A tyrosine, with two phenylalanines close by on the same helix, marks the binding site on this target, a polymerase nucleotidyl transferase domain-containing protein from Hyphomicrobiales.

Target sequence: MTMRPSEALEMHRETIREILSRYPVSNPRVFGSVARGEDTEESDLDILVTPQPSLDYFELFRAQNEVGAAIGHSVDLRLDGEFSPRVLRRIQRDFTAL

The starting design is a two-helix minibinder of 69 residues: MDIKEEVRYMLEWPLNYIERGLEAAKEFVKEAKKKKNKKEASKIYKEFLEKVERRLKNLRKQAEEDLNS

The target's Tyr57, Phe58 and Phe61 form an aromatic patch. Nearby lie a loop around Pro53, a strand bearing Asp76 and Arg78, and a stretch from Gly81 to Val87. All structures and binding outcomes here are computer predictions, not measurements. Each variant is made from, and compared with, the best design so far, called the working design.

The binder's Ala25 rests on target Phe58, and its Phe48 on Tyr57, Phe58 and Phe61. What happens to binding with Ala25Phe + Phe48Met?

Result: Binding probably deteriorates sharply, and no reliable complex emerges. Losing the ring at 48 or crowding position 25 could each disturb the aromatic patch.

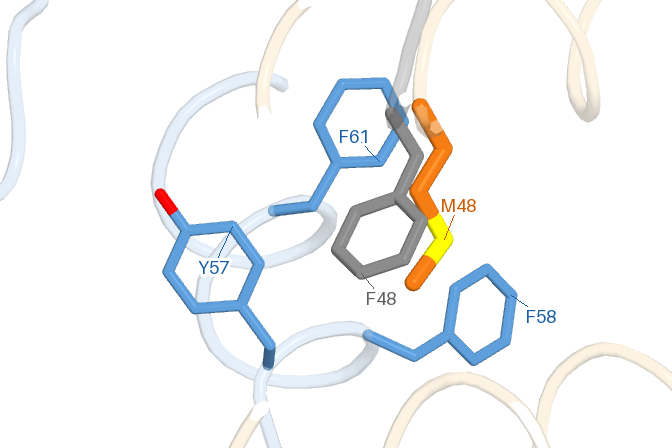
Phe48Met, with the old side chain in gray, the new in orange, and target Tyr57, Phe58 and Phe61 in blue. In every panel, a dashed line is a polar contact in that particular model; the text counts only contacts that most of the models share.

The binder's Asn58 only grazes target Arg78. Would it bind better or worse after Asn58Asp?

Result: Better, by prediction, and this becomes the working design. Asp58 forms a salt bridge with Arg78. Adding a complementary charge at nearly the same size seems to outweigh a lost contact between binder Tyr9 and target Pro85.

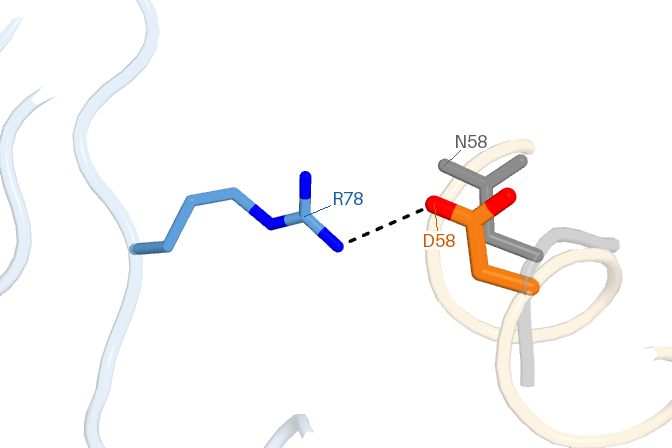
Asn58Asp beside target Arg78.

Binder Lys51 lies against target Tyr57 and Phe61, hydrogen-bonds to Gln64 and the Leu77 backbone, and pairs with Asp76. Binder Val52 brushes Tyr57. How would Lys51Arg + Val52Ile change engagement with the target?

Result: It weakens predicted engagement. Arg51 keeps most contacts and adds a salt bridge to target Glu82, but sits near the target's positive Arg78, which may repel it. Ile52 remains peripheral, though it could also contribute.

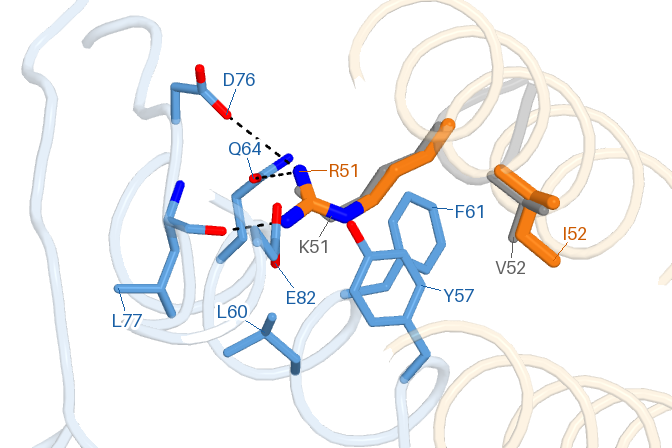
Lys51Arg + Val52Ile with target Tyr57, Phe61, Gln64, Asp76 and Glu82.

In the working design, Glu6 has no steady partner and Ile44 leans on target Phe58. What happens to binding with Glu6Thr + Ile44Asn?

Result: Binding probably deteriorates. Thr6 finds no partner either, while Asn44 leaves Phe58 and just reaches target Phe61. A polar amide is likely a poor cover for these rings.

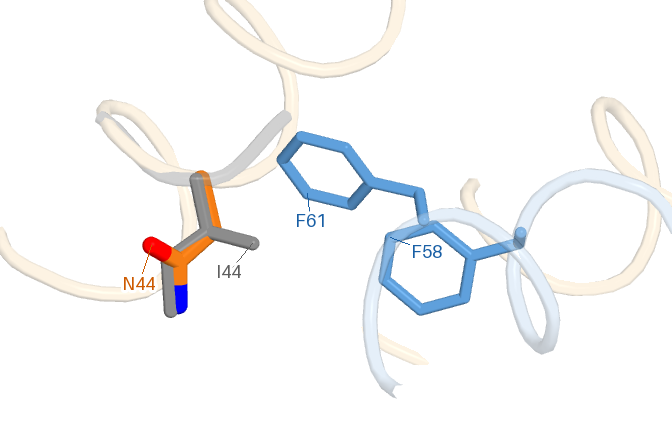
Ile44Asn near target Phe58 and Phe61.

Binder Gln62 hydrogen-bonds to target Glu82 and Ser84 and touches Phe83 and Val87, while binder Asp66 pairs with target Arg86. Would binding be better or worse after Gln62His + Asp66Asn?

Result: Worse, the model suggests. His62 merely rests on Ser84, and Asn66 makes no lasting contact. The lost hydrogen bonds, the lost salt bridge or both may be responsible.

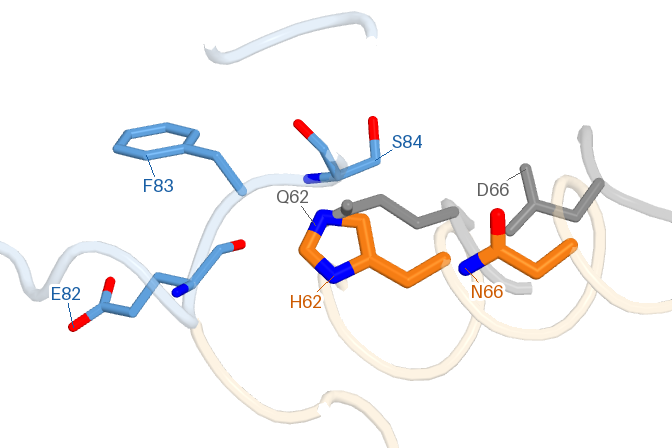
Gln62His + Asp66Asn by target Glu82, Phe83 and Ser84, with the old binder laid onto the new pose.

Binder Phe48 sits on the aromatic patch, and binder Glu65 forms a salt bridge with target Arg86. How would Phe48Leu + Glu65Lys change engagement?

Result: It is expected to weaken engagement greatly, and the binder cannot be placed with confidence. Leucine lacks the broad ring, and lysine would face a like charge, so either could be at fault.

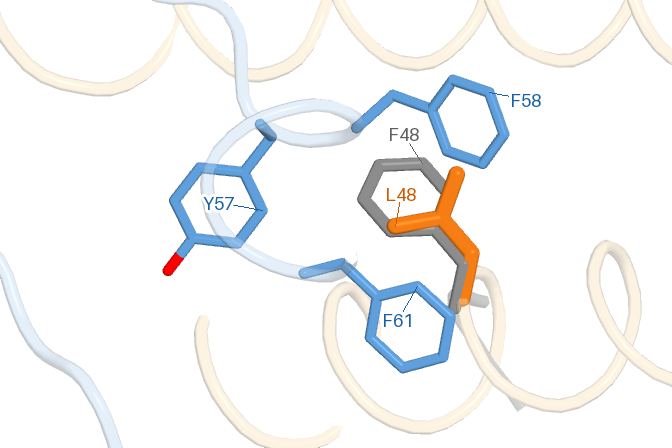
Phe48Leu with target Tyr57, Phe58 and Phe61.

Binder Trp13 now makes no steady contact, and binder Ala25 touches target Phe58. What happens to binding with Trp13Tyr + Ala25Gly?

Result: Binding probably improves, and both substitutions are kept. Tyr13 settles on target Leu79 and Gly81, while Gly25 scarcely meets Phe58. Binder Glu6, Met10 and Asp66 gain contacts with target Pro85, Phe83 and Ser84, respectively. The smaller ring may fit better, or removing the methyl at 25 may let the helix settle.

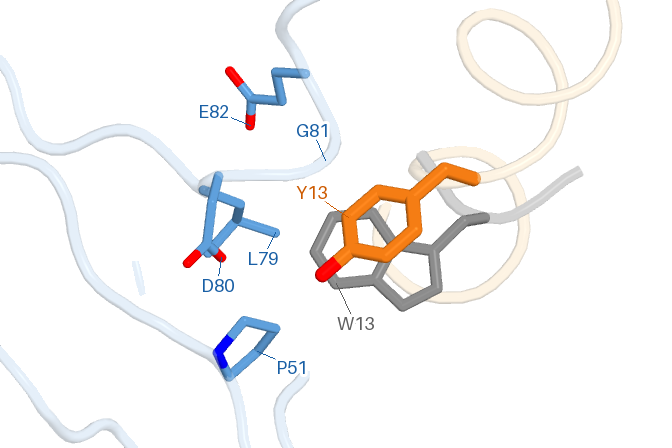
Trp13Tyr among target Pro51, Leu79, Gly81 and Glu82.

Binder Ile18 rests on target Tyr57, and binder Gly21 skims Asp56, Tyr57 and Phe58. Would binding be better or worse after Ile18Phe + Gly21Phe?

Result: Far worse in the prediction, with no dependable bound arrangement. Two added rings probably need more room than exists where the helix passes so close to the target.

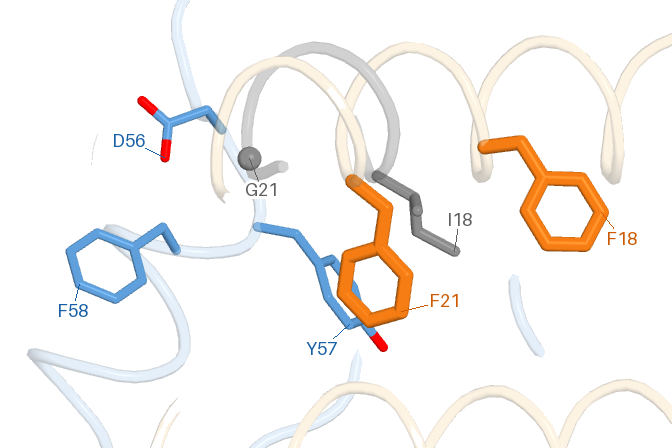
Ile18Phe + Gly21Phe laid onto the earlier design's pose, by target Asp56, Tyr57 and Phe58.

Binder Arg20 hydrogen-bonds to the backbone of target Pro53 and Leu55. How would Arg20Leu change engagement?

Result: It weakens modelled engagement. Leu20 only brushes target Asp56, and binder Tyr13 loses target Leu79, although binder Arg55 gains a hydrogen bond to target Tyr57. The likely cause is that leucine's side chain cannot donate hydrogen bonds to the loop.

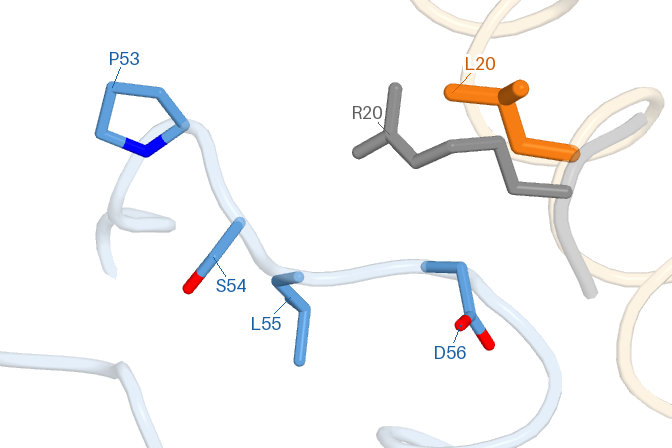
Arg20Leu along the target loop from Pro53 to Asp56.

Binder Gly21 lies just at the edge of the aromatic patch, and binder Asp66 bonds with target Ser84 and Arg86. What happens to binding with Gly21Leu + Asp66Tyr?

Result: Binding probably deteriorates severely, leaving no trustworthy complex to inspect. Bulk at 21 is again a suspect, but tyrosine also removes the charge that paired with Arg86.

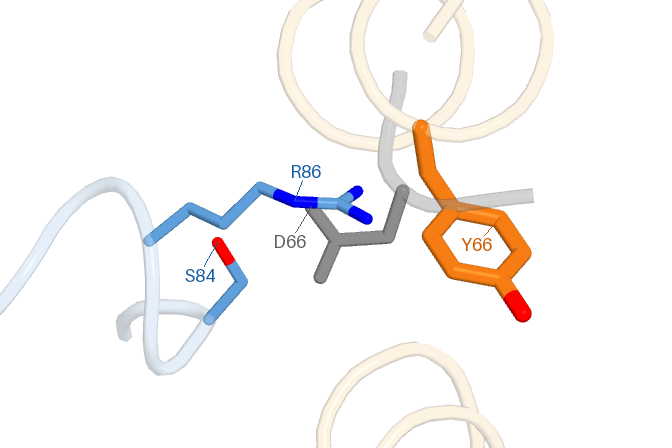
Asp66Tyr near target Ser84 and Arg86.

Binder Asp58 pairs with target Arg78, and binder Asp66 holds Ser84 and Arg86. Would binding be better or worse after Asp58Trp + Asp66Trp?

Result: Worse, as computed. Trp58 finds target Phe83, Trp66 finds no steady partner, and contacts shuffle along the binder's first helix. The new packing apparently cannot repay the lost salt bridges.

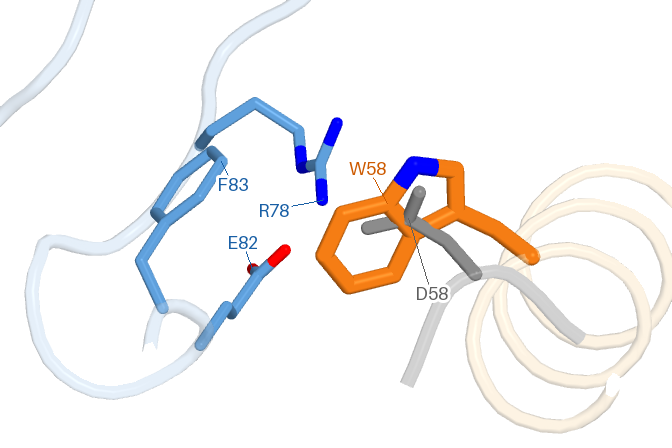
Asp58Trp with target Arg78, Glu82 and Phe83.

Binder Met10 touches target Phe83 and Ser84, and binder Phe28 lies on target Phe58 and Arg62. How would Met10His + Phe28Gln change engagement?

Result: Predicted engagement falls steeply. Yet His10 keeps its neighbours, reaches target Pro85 and hydrogen-bonds to the Gly81 and Phe83 backbone. Gln28 keeps Phe58 but loses Arg62. The contacts hardly explain so large a drop, though losing the ring at 28 or burying polar groups may be costly.

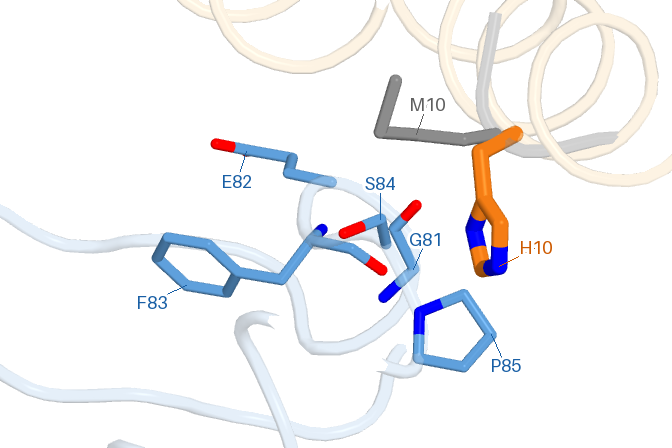
Met10His beside the target stretch from Gly81 to Pro85.

Binder Tyr13 covers target Leu79 and Gly81, and binder Glu47 touches target Phe61. What happens to binding with Tyr13Met + Glu47Trp?

Result: Binding probably deteriorates a great deal. Met13 retains only Gly81. Trp47 spreads over target Phe61, Arg62 and Asn65, while binder Lys51 loses target Tyr57 and Gln64. Thinner packing at 13 and displacement by the large indole are both plausible causes.

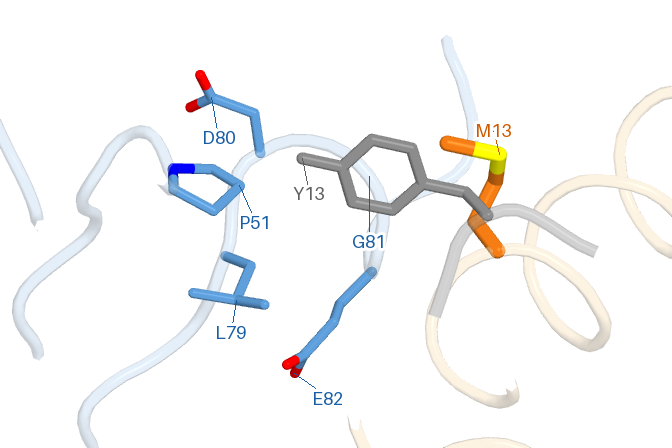
Tyr13Met among target Pro51, Leu79, Gly81 and Glu82.

Binder Phe48 contacts target Tyr57, Phe58 and Phe61. Would binding be better or worse after Phe48Thr alone?

Result: Much worse, according to the model, which yields no credible complex. This variant isolates position 48, where a small, polar threonine presumably cannot fill the space among the target's rings.

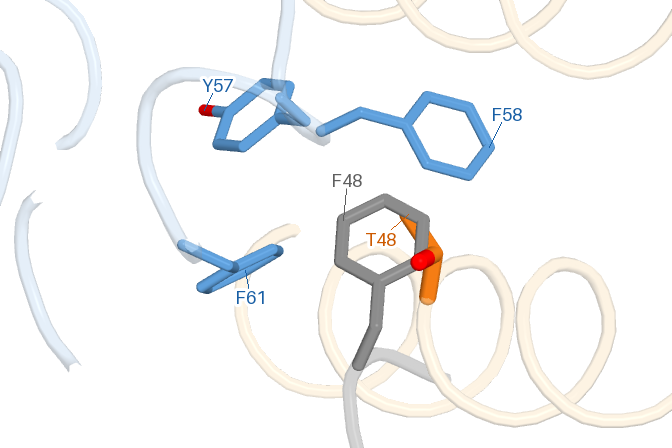
Phe48Thr with target Tyr57, Phe58 and Phe61.

Binder Tyr17 nestles against target Pro51, Leu55 and Leu79 and shares a backbone hydrogen bond with Tyr57. Binder Lys51 contacts target Tyr57, Phe61, Gln64, Asp76 and Leu77. How would Tyr17Phe + Lys51Asn change engagement?

Result: It leaves predicted engagement about unchanged, and neither substitution is kept. Phe17 preserves the old contacts and adds packing against Tyr57. Asn51 retains only Phe61, and the salt bridges from binder Arg55 to target Glu82 and from binder Asp58 to target Arg78 disappear. Either these polar contacts matter less than they seem to, or gains such as Phe17's packing and a hydrogen bond from Arg55 to Gln64 compensate.

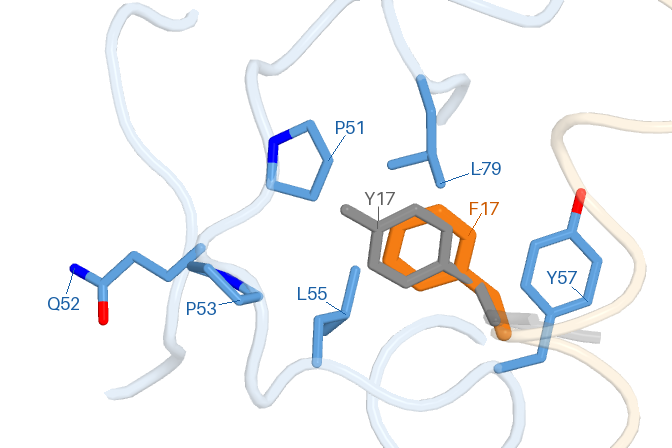
Tyr17Phe with target Pro51, Leu55, Tyr57 and Leu79.

Binder Met10 lies on target Phe83 and Ser84, and binder Arg20 bonds to the target backbone at Pro53 and Leu55. What happens to binding with Met10Ser + Arg20Lys?

Result: Binding probably improves, and both substitutions are kept. Ser10 touches only Ser84, while Lys20 preserves the backbone bonds and also leans on target Asp56. Binder Pro14 and Gln62 gain packing against target Glu82 and Ser84, respectively. Lysine may suit the loop better, or the small serine may allow a closer approach.

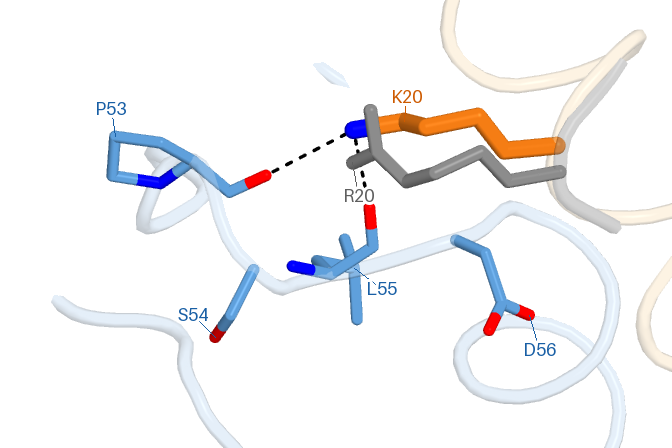
Arg20Lys along the target loop from Pro53 to Asp56.

The best design carries Met10Ser + Trp13Tyr + Arg20Lys + Ala25Gly + Asn58Asp and is predicted to bind far better than the starting design: MDIKEEVRYSLEYPLNYIEKGLEAGKEFVKEAKKKKNKKEASKIYKEFLEKVERRLKDLRKQAEEDLNS

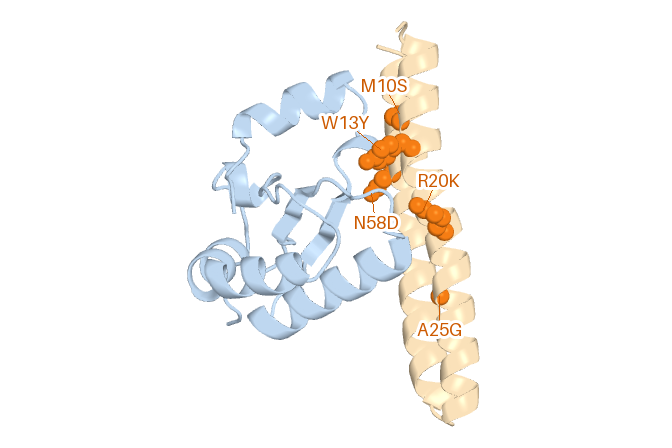
The final complex, with the target in pale blue, the binder in pale orange and side chains that differ from the start as orange spheres.

The predictions favor a binder that covers the target's aromatic patch with hydrophobic side chains, most clearly Phe48, supported by Ile18, Phe28 and Ile44. They favor tyrosine at binder position 13 and an aromatic ring at 17, both against target Pro51 and Leu79, and a long hydrogen-bond donor, lysine or arginine, at 20 for the loop backbone. Small residues at binder positions 10, 21 and 25 fit the best design, although none is tested alone.

On the polar side, the favored binder sets Lys51 and Arg55 against target Asp76, Gln62 against the target backbone at Glu82 and Ser84, and acidic residues at 65 and 66 against target Arg86. Lys51 may be replaceable, since asparagine is tolerated alongside Phe17. Aspartate at binder position 58 helps on its own, though its salt bridge to target Arg78 is not among the final model's steady contacts.

The predictions disfavor losing the ring at binder position 48 or the donor at 20. Less certainly, since the evidence comes from paired substitutions, they also disfavor bulk at 21, polar replacements at 28 and 44, and removing the acids that face the target's arginines.